Side-chain preferences of a minibinder against a Nocardia metallopeptidase

The site on the neutral zinc metallopeptidase of Nocardia bovistercoris posed a problem of mixed chemistry. Its helices and loops set nonpolar side chains beside charged groups and backbone amides, so a binder had to cover hydrophobic surface while compensating any polar group that it deprived of water. A script introduced swaps into a 64-residue helical minibinder, and each trial was compared with the best design up to that point, called the baseline. All structures were computed, and every verdict on binding was a prediction drawn from a modelled interface, not a measurement.

Target sequence: MSAQEAAADFTAALNAVDAFWRGHWSQFSNTAYSPPRIVGLYDSNTKRLTCGTEVLGQNAWYCPSGDYLAFDATFMRTFYSYGDAFIYLASAHEFAHAIQNRLGQYNKQNMELQADCLAGAALAGAQRDGLIVAEKGDQQELYNTLKALGDASYTRGANHGSGNDRVAHYNLGVQNGVGRCLKL

Starting binder sequence: MSKYTKKQKRQMIRELRIMIKDAEEFVDEVKDLGMSPEENKQIYSASGFMFELYLLIDELEAEL

This is the structural model for those sequences.
């Protein structure tokens, strides 16, 4: 996959996820939709980005105190090898944290698995809305990406659970939509 | 691969990093002014553009 294709995927992922939540927001809230701020891509090796007092490292992040998304360049490049599905998943997952914050569900014990569910719901919904051009391989790439990210988080003691738990919650969102994820 | 010297590749990397910095400054300015749907699209395009530049830098550095 070329650098140009990767760039197009990142741009498309952010646009699709934002458009999905914007178009569907009134189904879940009486408030006006407000997207999170986007710091975008940054290089934590050369720039100190903070969330409150915490310096952000090599990951994808949602910062609740600043209400923004940030994507470390090294992290995105490292996991891009799992295919374009990683770009969509990382974008949708961090966006889901912003949604959780607006709905009073941020910092729940199951927050990370609920974010996987919301990501699945958003990506499947965006595909149904024609915001994403889905290819036959994209679902398998998403499964492989979730398993790899879950296994890495599991071995580092992250709150994501196992890769299988992440895949199951993602699929719950794909099959049942946002409303089901919000009952987790 | 041998089309450019190591000196030329280092200069290209420096130029790509300047472009990344310019894109970062654009994003900072737009988010400080408030965000319309069209401004969000510009931010998303800038994020993709920066990702492309980082990948091109990786390719050049691998050839040094």
């Amino acid at each position: 996959m070329s650098a140009q294709e990767a760039a197009a995927d990142f741009t498309a992922a952010l646009n699709a996820v934002d458009a999905f939540w914007r178009g569907h927001w009134s189904q879940f809230s009486n408030t006006a939709y407000s997207p999170p701020r986007i710091v975008g891509l940054y290089d934590s090796n050369t720039k100190r980005l903070t969330c409150g007092t915490e310096v952000l490292g090599q990951n994808a992040w949602y910062c609740p105190s600043g209400d923004y998304l940030a994507f470390d360049a090294t992290f995105m490049r490292t996991f891009y090898s799992y295919g374009d599905a990683f770009i969509y998943l990382a974008s949708a997952h961090e966006f889901a944290h912003a949604i959780q914050n607006r709905l009073g569900q941020y910092n729940k014990q199951n927050m990370e698995l609920q974010a996987d569910c919301l990501a699945g719901a958003a990506l499947a919904g965006a595909q149904r809305d024609g915001l994403i051009v889905a290819e036959k391989g994209d679902q398998q790439e998403l499964y492989n990406t979730l398993k790899a990210l879950g296994d890495a988080s599991y071995t580092r003691g992250a709150n994501h659970g196992s890769g299988n738990d992440r895949v199951a919650h993602y699929n719950l969102g794909v099959q049942n939509g946002v409303g089901r994820c919000l009952k987790l | 691969m041998s089309k450019y010297t190591k000196k030329q590749k280092r200069q290209m990397i420096r130029e790509l990093r300047i472009m990344i910095k310019d894109a970062e400054e654009f994003v900072d300015e737009v988010k400080d002014l408030g965000m319309s749907p069209e401004e969000n699209k510009q931010i998303y395009s800038a994020s993709g553009f920066m990702f492309e530049l980082y990948l091109l830098i990786d390719e050049l550095e691998a050839e040094l």

The first trial made the swap p.Phe51Leu in the binder's second helix, where the phenyl ring lay among target Ala6, Phe10, Leu41, Met76, Arg77, Tyr80 and Ile87. The swap was predicted to strengthen binding and entered the baseline. Leucine touched only Ala6, Phe10 and Leu41, so broader contact did not explain the gain. Possibly the smaller side chain let the helix settle with less strain.

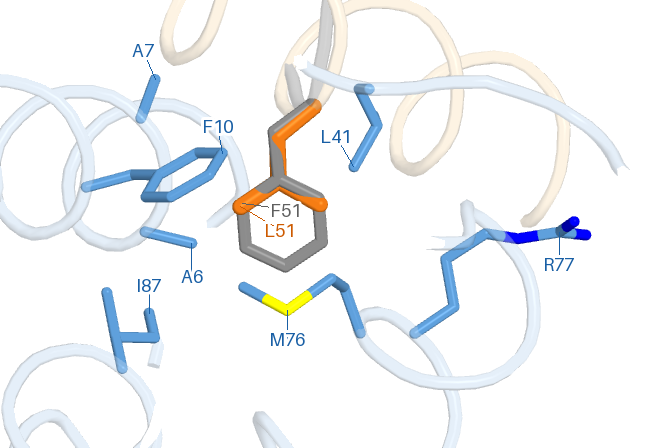
The swap p.Phe51Leu near target Ala6, Phe10 and Leu41, with the old side chain in gray, the new one in orange and target residues in blue. Each close-up shows one of several predicted models, with close polar atoms joined by dashes; some don't hold up in repeat predictions, and the text doesn't count them.

In the second trial, p.Glu52Leu replaced the neighbouring glutamate, which rested against target Ala3, Gln4 and Ala7. The predicted effect was strongly negative, and Glu52 stayed. The variant could not be placed reliably on the target, leaving no contacts to explain the loss.

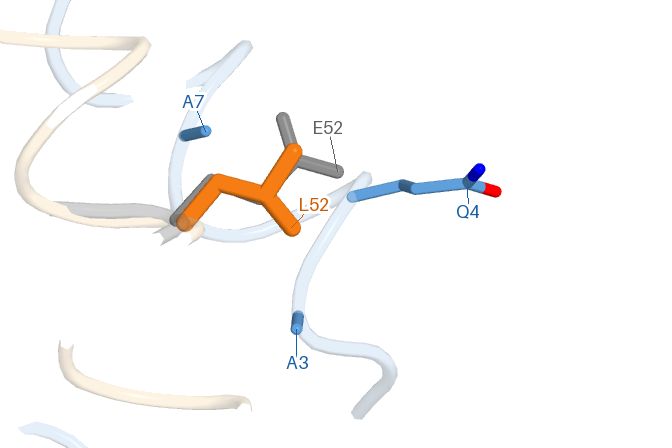
The swap p.Glu52Leu beside target Ala3, Gln4 and Ala7.

The third trial combined p.Ile43Ser, p.Gly48Met, p.Leu55Tyr and p.Asp58Glu along the second helix. Binder Ile43 touched target Ile38, Gly48 grazed target Ala7, Phe10 and Thr11, Leu55 met target Ala3, Arg77 and Tyr80, and Asp58 formed a salt bridge with that arginine. Together the swaps were predicted to impair binding severely and were discarded. No dependable complex emerged. Lost hydrophobic contact or added bulk could have been responsible, but no single swap could be blamed.

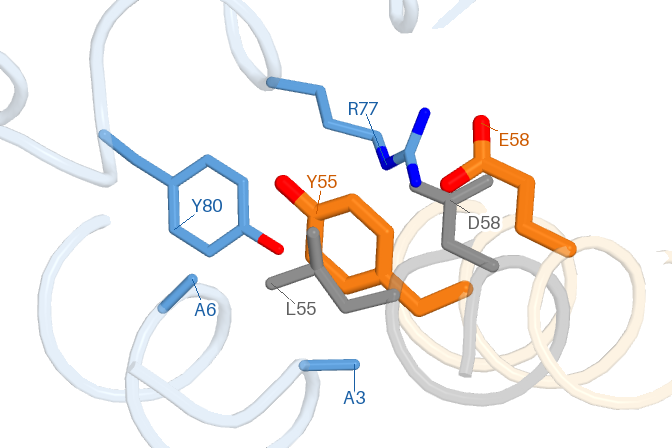
The swaps p.Leu55Tyr and p.Asp58Glu with target Ala3, Ala6, Arg77 and Tyr80.

The fourth trial, p.Glu52Ala, returned to the glutamate facing target Ala3, Gln4 and Ala7. It was predicted to weaken binding and was not kept. Alanine reached only Ala3, suggesting that a methyl group was too short to cover this patch, although length alone could not account for the earlier leucine result.

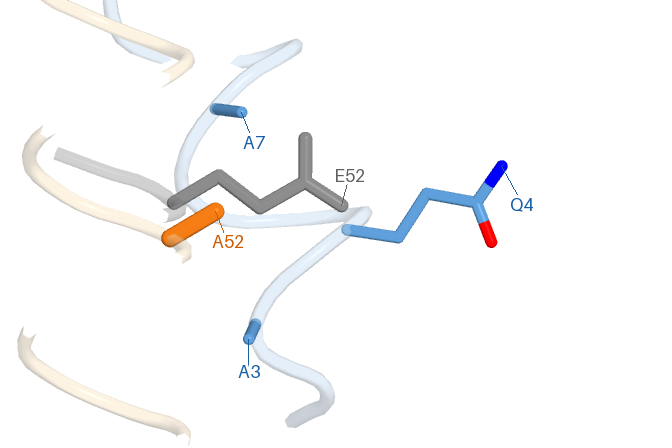
The swap p.Glu52Ala opposite target Ala3, Gln4 and Ala7.

The fifth trial paired p.Tyr44Arg with p.Asp58Asn. Binder Tyr44, on the second helix, lay against target Leu14, Asn15, Asp18 and Ile38, with a hydrogen bond to Asp18 and a backbone hydrogen bond to Thr11, while Asp58 bridged to target Arg77. The pair was predicted to weaken binding greatly, and the baseline stood. The model gave no trustworthy arrangement. Placing a charge near nonpolar residues and neutralizing a salt bridge were both plausible costs.

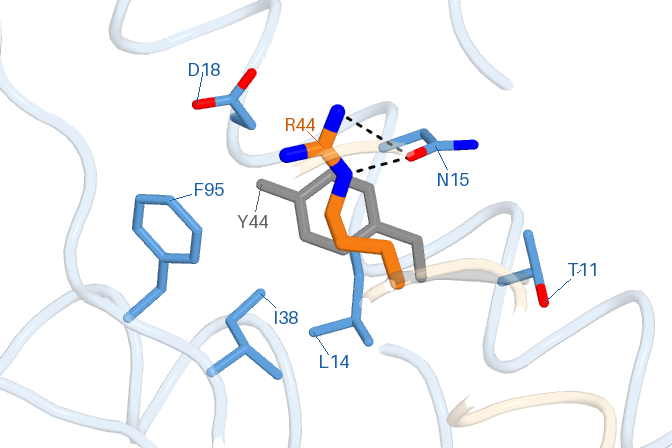
The swap p.Tyr44Arg among target Thr11, Leu14, Asn15, Asp18 and Ile38.

In the sixth trial, p.Lys31Arg altered a first-helix lysine then touching target Val39, and p.Leu51Pro altered the leucine against target Ala6, Phe10 and Leu41. A large negative effect was predicted, and neither swap was retained. The binder's position became uncertain. Proline lacks the amide hydrogen needed within a helix and was the likelier cause, though it was not tested alone here.

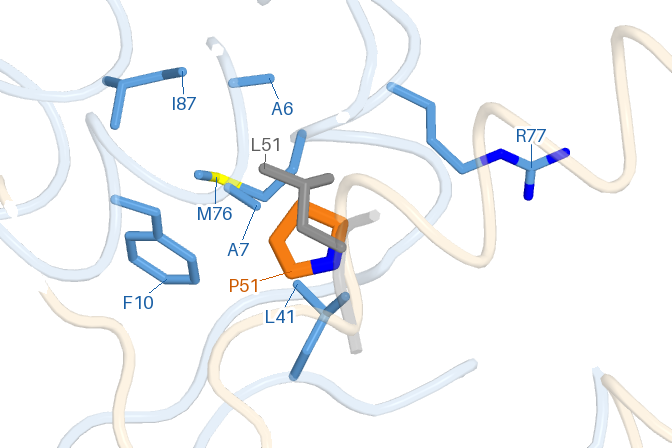
The swap p.Leu51Pro, overlaid on the earlier design's pose, near target Ala6, Phe10 and Leu41.

The seventh trial applied p.Leu51Val to that same leucine, still in contact with target Ala6, Phe10 and Leu41. This was predicted to impair binding sharply, so leucine remained. Without a reliable complex the reason could only be inferred: valine is shorter, branches next to the backbone and favors helices less. Leucine appeared to offer a useful size between valine and phenylalanine.

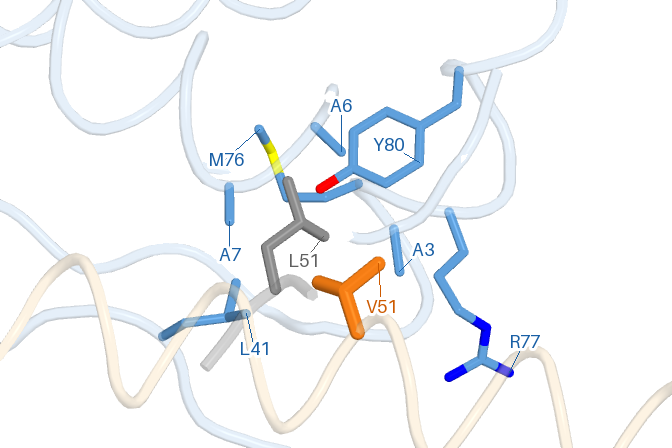
The swap p.Leu51Val with target Ala6, Leu41, Met76 and Tyr80.

The eighth trial brought together p.Asp28Tyr, p.Asn40Asp, p.Gly48Ala and p.Asp58Gln. Binder Asp28, in the first helix, and Asp58 formed salt bridges with target Lys47 and Arg77, respectively. On the second helix, Asn40 brushed target Asp18 and Pro35, and Gly48 skimmed target Ala7, Phe10 and Thr11. The set was predicted to weaken binding greatly and was dropped. No convincing placement was found. Removing both salt bridges might have contributed, but the individual effects could not be separated.

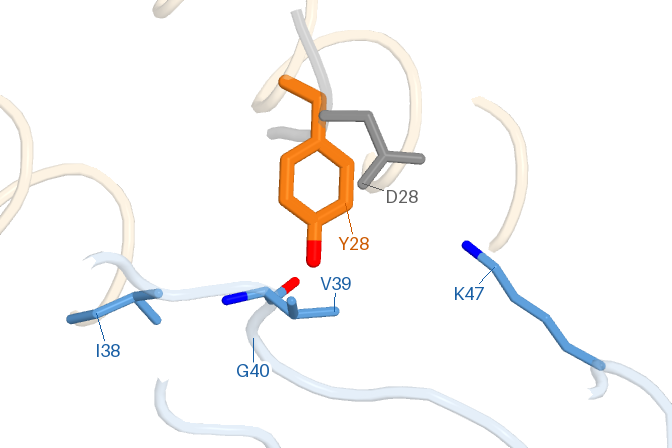
The swap p.Asp28Tyr, superimposed on the earlier design's pose, beside target Ile38, Val39, Gly40 and Lys47.

In the ninth trial, p.Tyr44Ile replaced the tyrosine that hydrogen-bonded to target Thr11 and Asp18 and leaned on Leu14, Asn15 and Ile38. The predicted effect was positive, and the variant became the baseline. Isoleucine contacted Thr11, Leu14 and Ile38 without those hydrogen bonds. Elsewhere, binder Val27 lost contact with target Val39, while binder Asn40 settled against target Ile38 and gained hydrogen bonds to the backbone of Pro36 and Ile38. The compact side chain probably allowed a closer approach to this target loop.

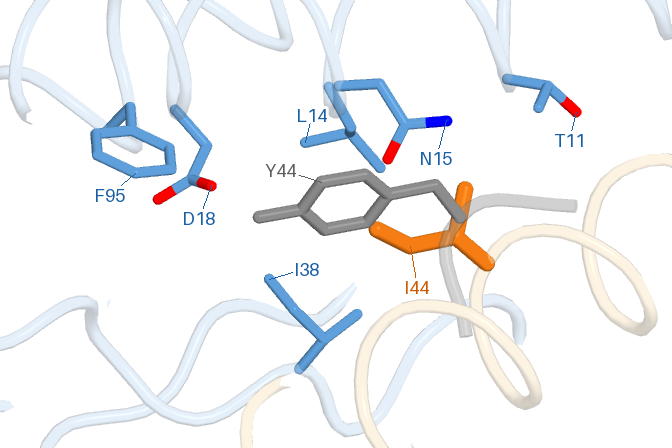
The swap p.Tyr44Ile facing target Thr11, Leu14, Asp18 and Ile38.

The tenth trial, p.Ile44Phe, exchanged the isoleucine now seated against target Thr11, Leu14 and Ile38. It was predicted to impair binding severely, and Ile44 was kept. Phenylalanine preserved those contacts, reached Asn15 and restored the backbone hydrogen bond to Thr11, but binder Asn40 lost its hydrogen bonds to the loop. Since these were also absent with tyrosine, an aromatic ring here seemed to prevent them.

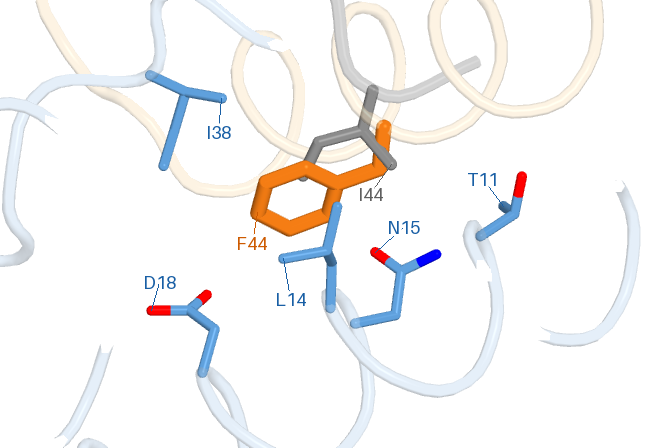
The swap p.Ile44Phe near target Thr11, Leu14, Asn15 and Ile38.

The eleventh trial joined p.Ile43Thr to p.Ile44Phe. Both isoleucines touched target Ile38, and Ile44 also met target Thr11 and Leu14. The predicted effect was strongly negative, leaving the baseline unchanged. No contacts could be assigned with confidence. Phenylalanine had already been costly alone, so the part played by threonine remained unknown.

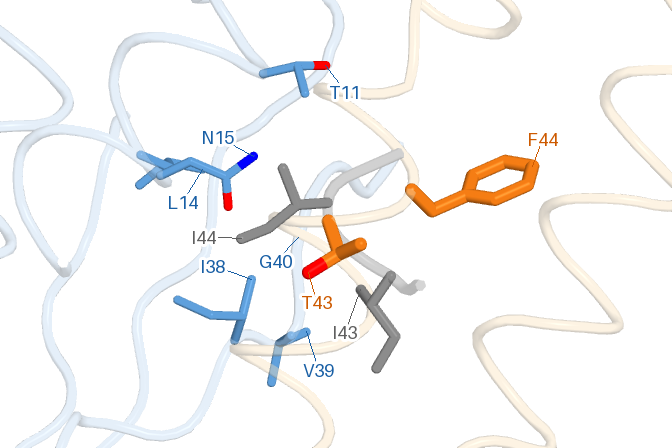
The swaps p.Ile43Thr and p.Ile44Phe, overlaid on the earlier design's pose, with target Thr11, Leu14, Ile38 and Val39.

In the twelfth trial, p.Ser47Pro changed a second-helix serine that nestled against target Phe10, Gly40 and Leu41 and hydrogen-bonded to the Leu41 backbone. The swap was predicted to weaken binding greatly and was rejected. The complex was poorly defined, plausibly because proline both removed the hydroxyl and distorted the helix.

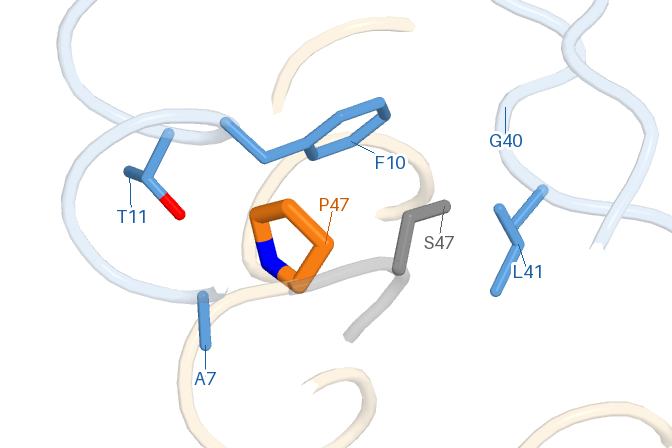
The swap p.Ser47Pro, set on the earlier design's pose, near target Phe10, Gly40 and Leu41.

The thirteenth trial combined p.Ile43Val, at the contact with target Ile38, and p.Gly48Ala, where glycine scarcely reached target Ala7, Phe10 and Thr11. The pair was predicted to improve binding and was carried forward. Val43 touched target Ile38 and Val39, and Ala48 rested on target Ala7. The added methyl group might have filled a small gap and steadied the helix, although neither swap was isolated.

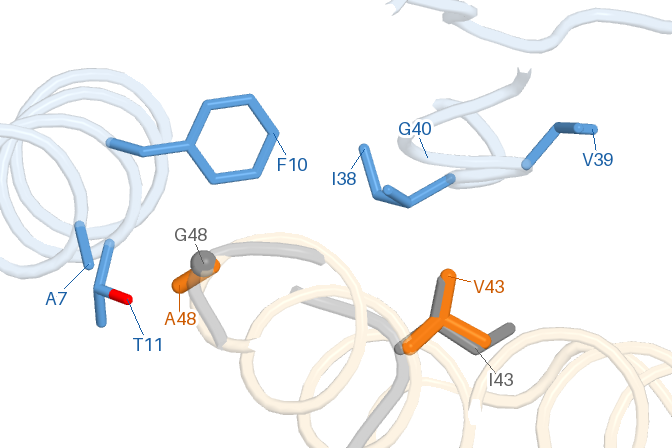
The swaps p.Ile43Val and p.Gly48Ala beside target Ala7, Phe10, Ile38 and Val39.

The fourteenth trial comprised p.Lys31Ile, p.Pro37Glu, p.Val43Ile and p.Glu52Met. Binder Lys31 sat near the like charge of target Lys47, and Pro37, early in the second helix, had no persistent partner. Val43 touched target Ile38 and Val39, and Glu52 touched target Ala3 and Gln4. The combination was predicted to strengthen binding and became the baseline. Ile31 lay against target Val39, while Glu37 formed a salt bridge with target Arg22 and touched Pro35. The restored Ile43 met only Ile38, and Met52 kept the glutamate's partners. Relief of repulsion and the new ion pair were reasonable explanations, but the credit belonged to the group.

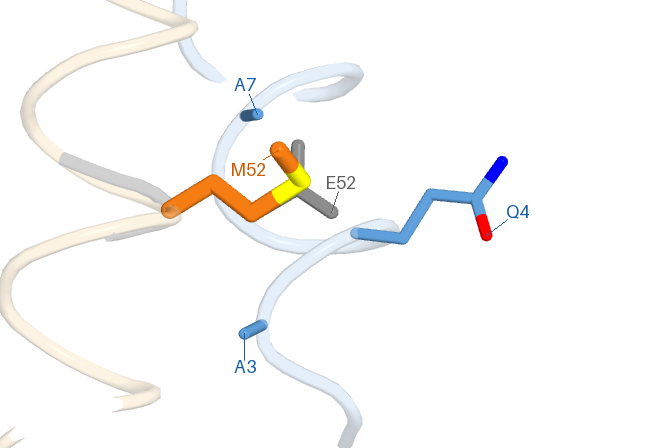
The swap p.Glu52Met with target Ala3, Gln4 and Ala7.

The fifteenth trial made p.Leu16Lys at a first-helix position without lasting target contact. Predicted binding was essentially unchanged, and the baseline kept leucine. Lysine found no steady partner either, consistent with a position outside the interface.

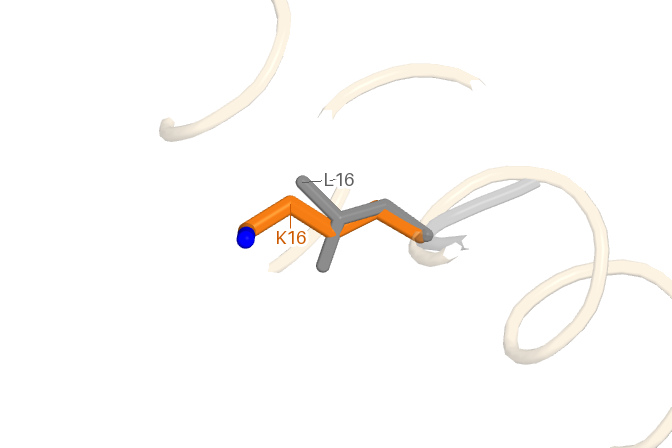
The swap p.Leu16Lys, with no target residue near enough to be drawn.

The best design was therefore that of the fourteenth trial. It carried p.Lys31Ile, p.Pro37Glu, p.Tyr44Ile, p.Gly48Ala, p.Phe51Leu and p.Glu52Met, which together were predicted to improve binding greatly over the start, with a confidently modelled interface.

Final binder sequence: MSKYTKKQKRQMIRELRIMIKDAEEFVDEVIDLGMSEEENKQIISASAFMLMLYLLIDELEAEL

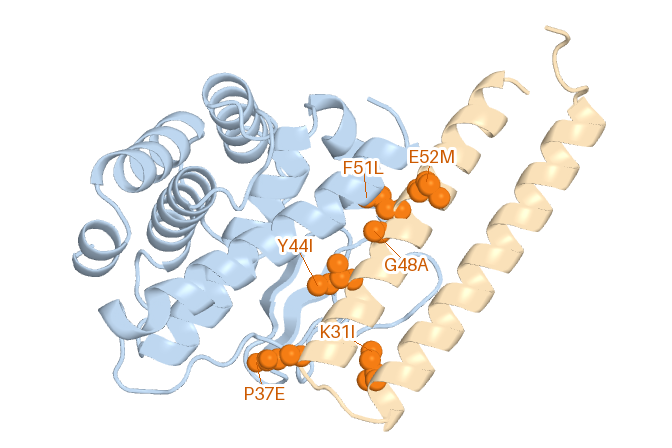
The whole final complex, with the target in pale blue, the binder in pale orange and side chains that differ from the start as orange spheres.

Overall, the predictions favored an interface carried by the binder's second helix, with modestly sized aliphatic side chains at its centre. The clearest evidence supported Leu51 against target Ala6 and Phe10, and Ile44 against target Thr11, Leu14 and Ile38. Binder Ile31, Ala48 and the long, unbranched Met52 added nonpolar contact but were supported only in combinations. Binder Ile43, Met50, Tyr54 and Leu55 extended the packing across target Ile38, Leu41, Ala73 and Tyr80.

The favored polar pattern used the binder's small Asn40 and Ser47 to hydrogen-bond with the target's loop backbone, and acidic residues at binder positions 28, 37 and 58 to pair with target Lys47, Arg22 and Arg77, although no salt bridge was tested alone. The predictions disfavored aromatic rings at binder positions 44 and 51, valine at 51, leucine or alanine at 52, and proline in the middle of the contacting helix.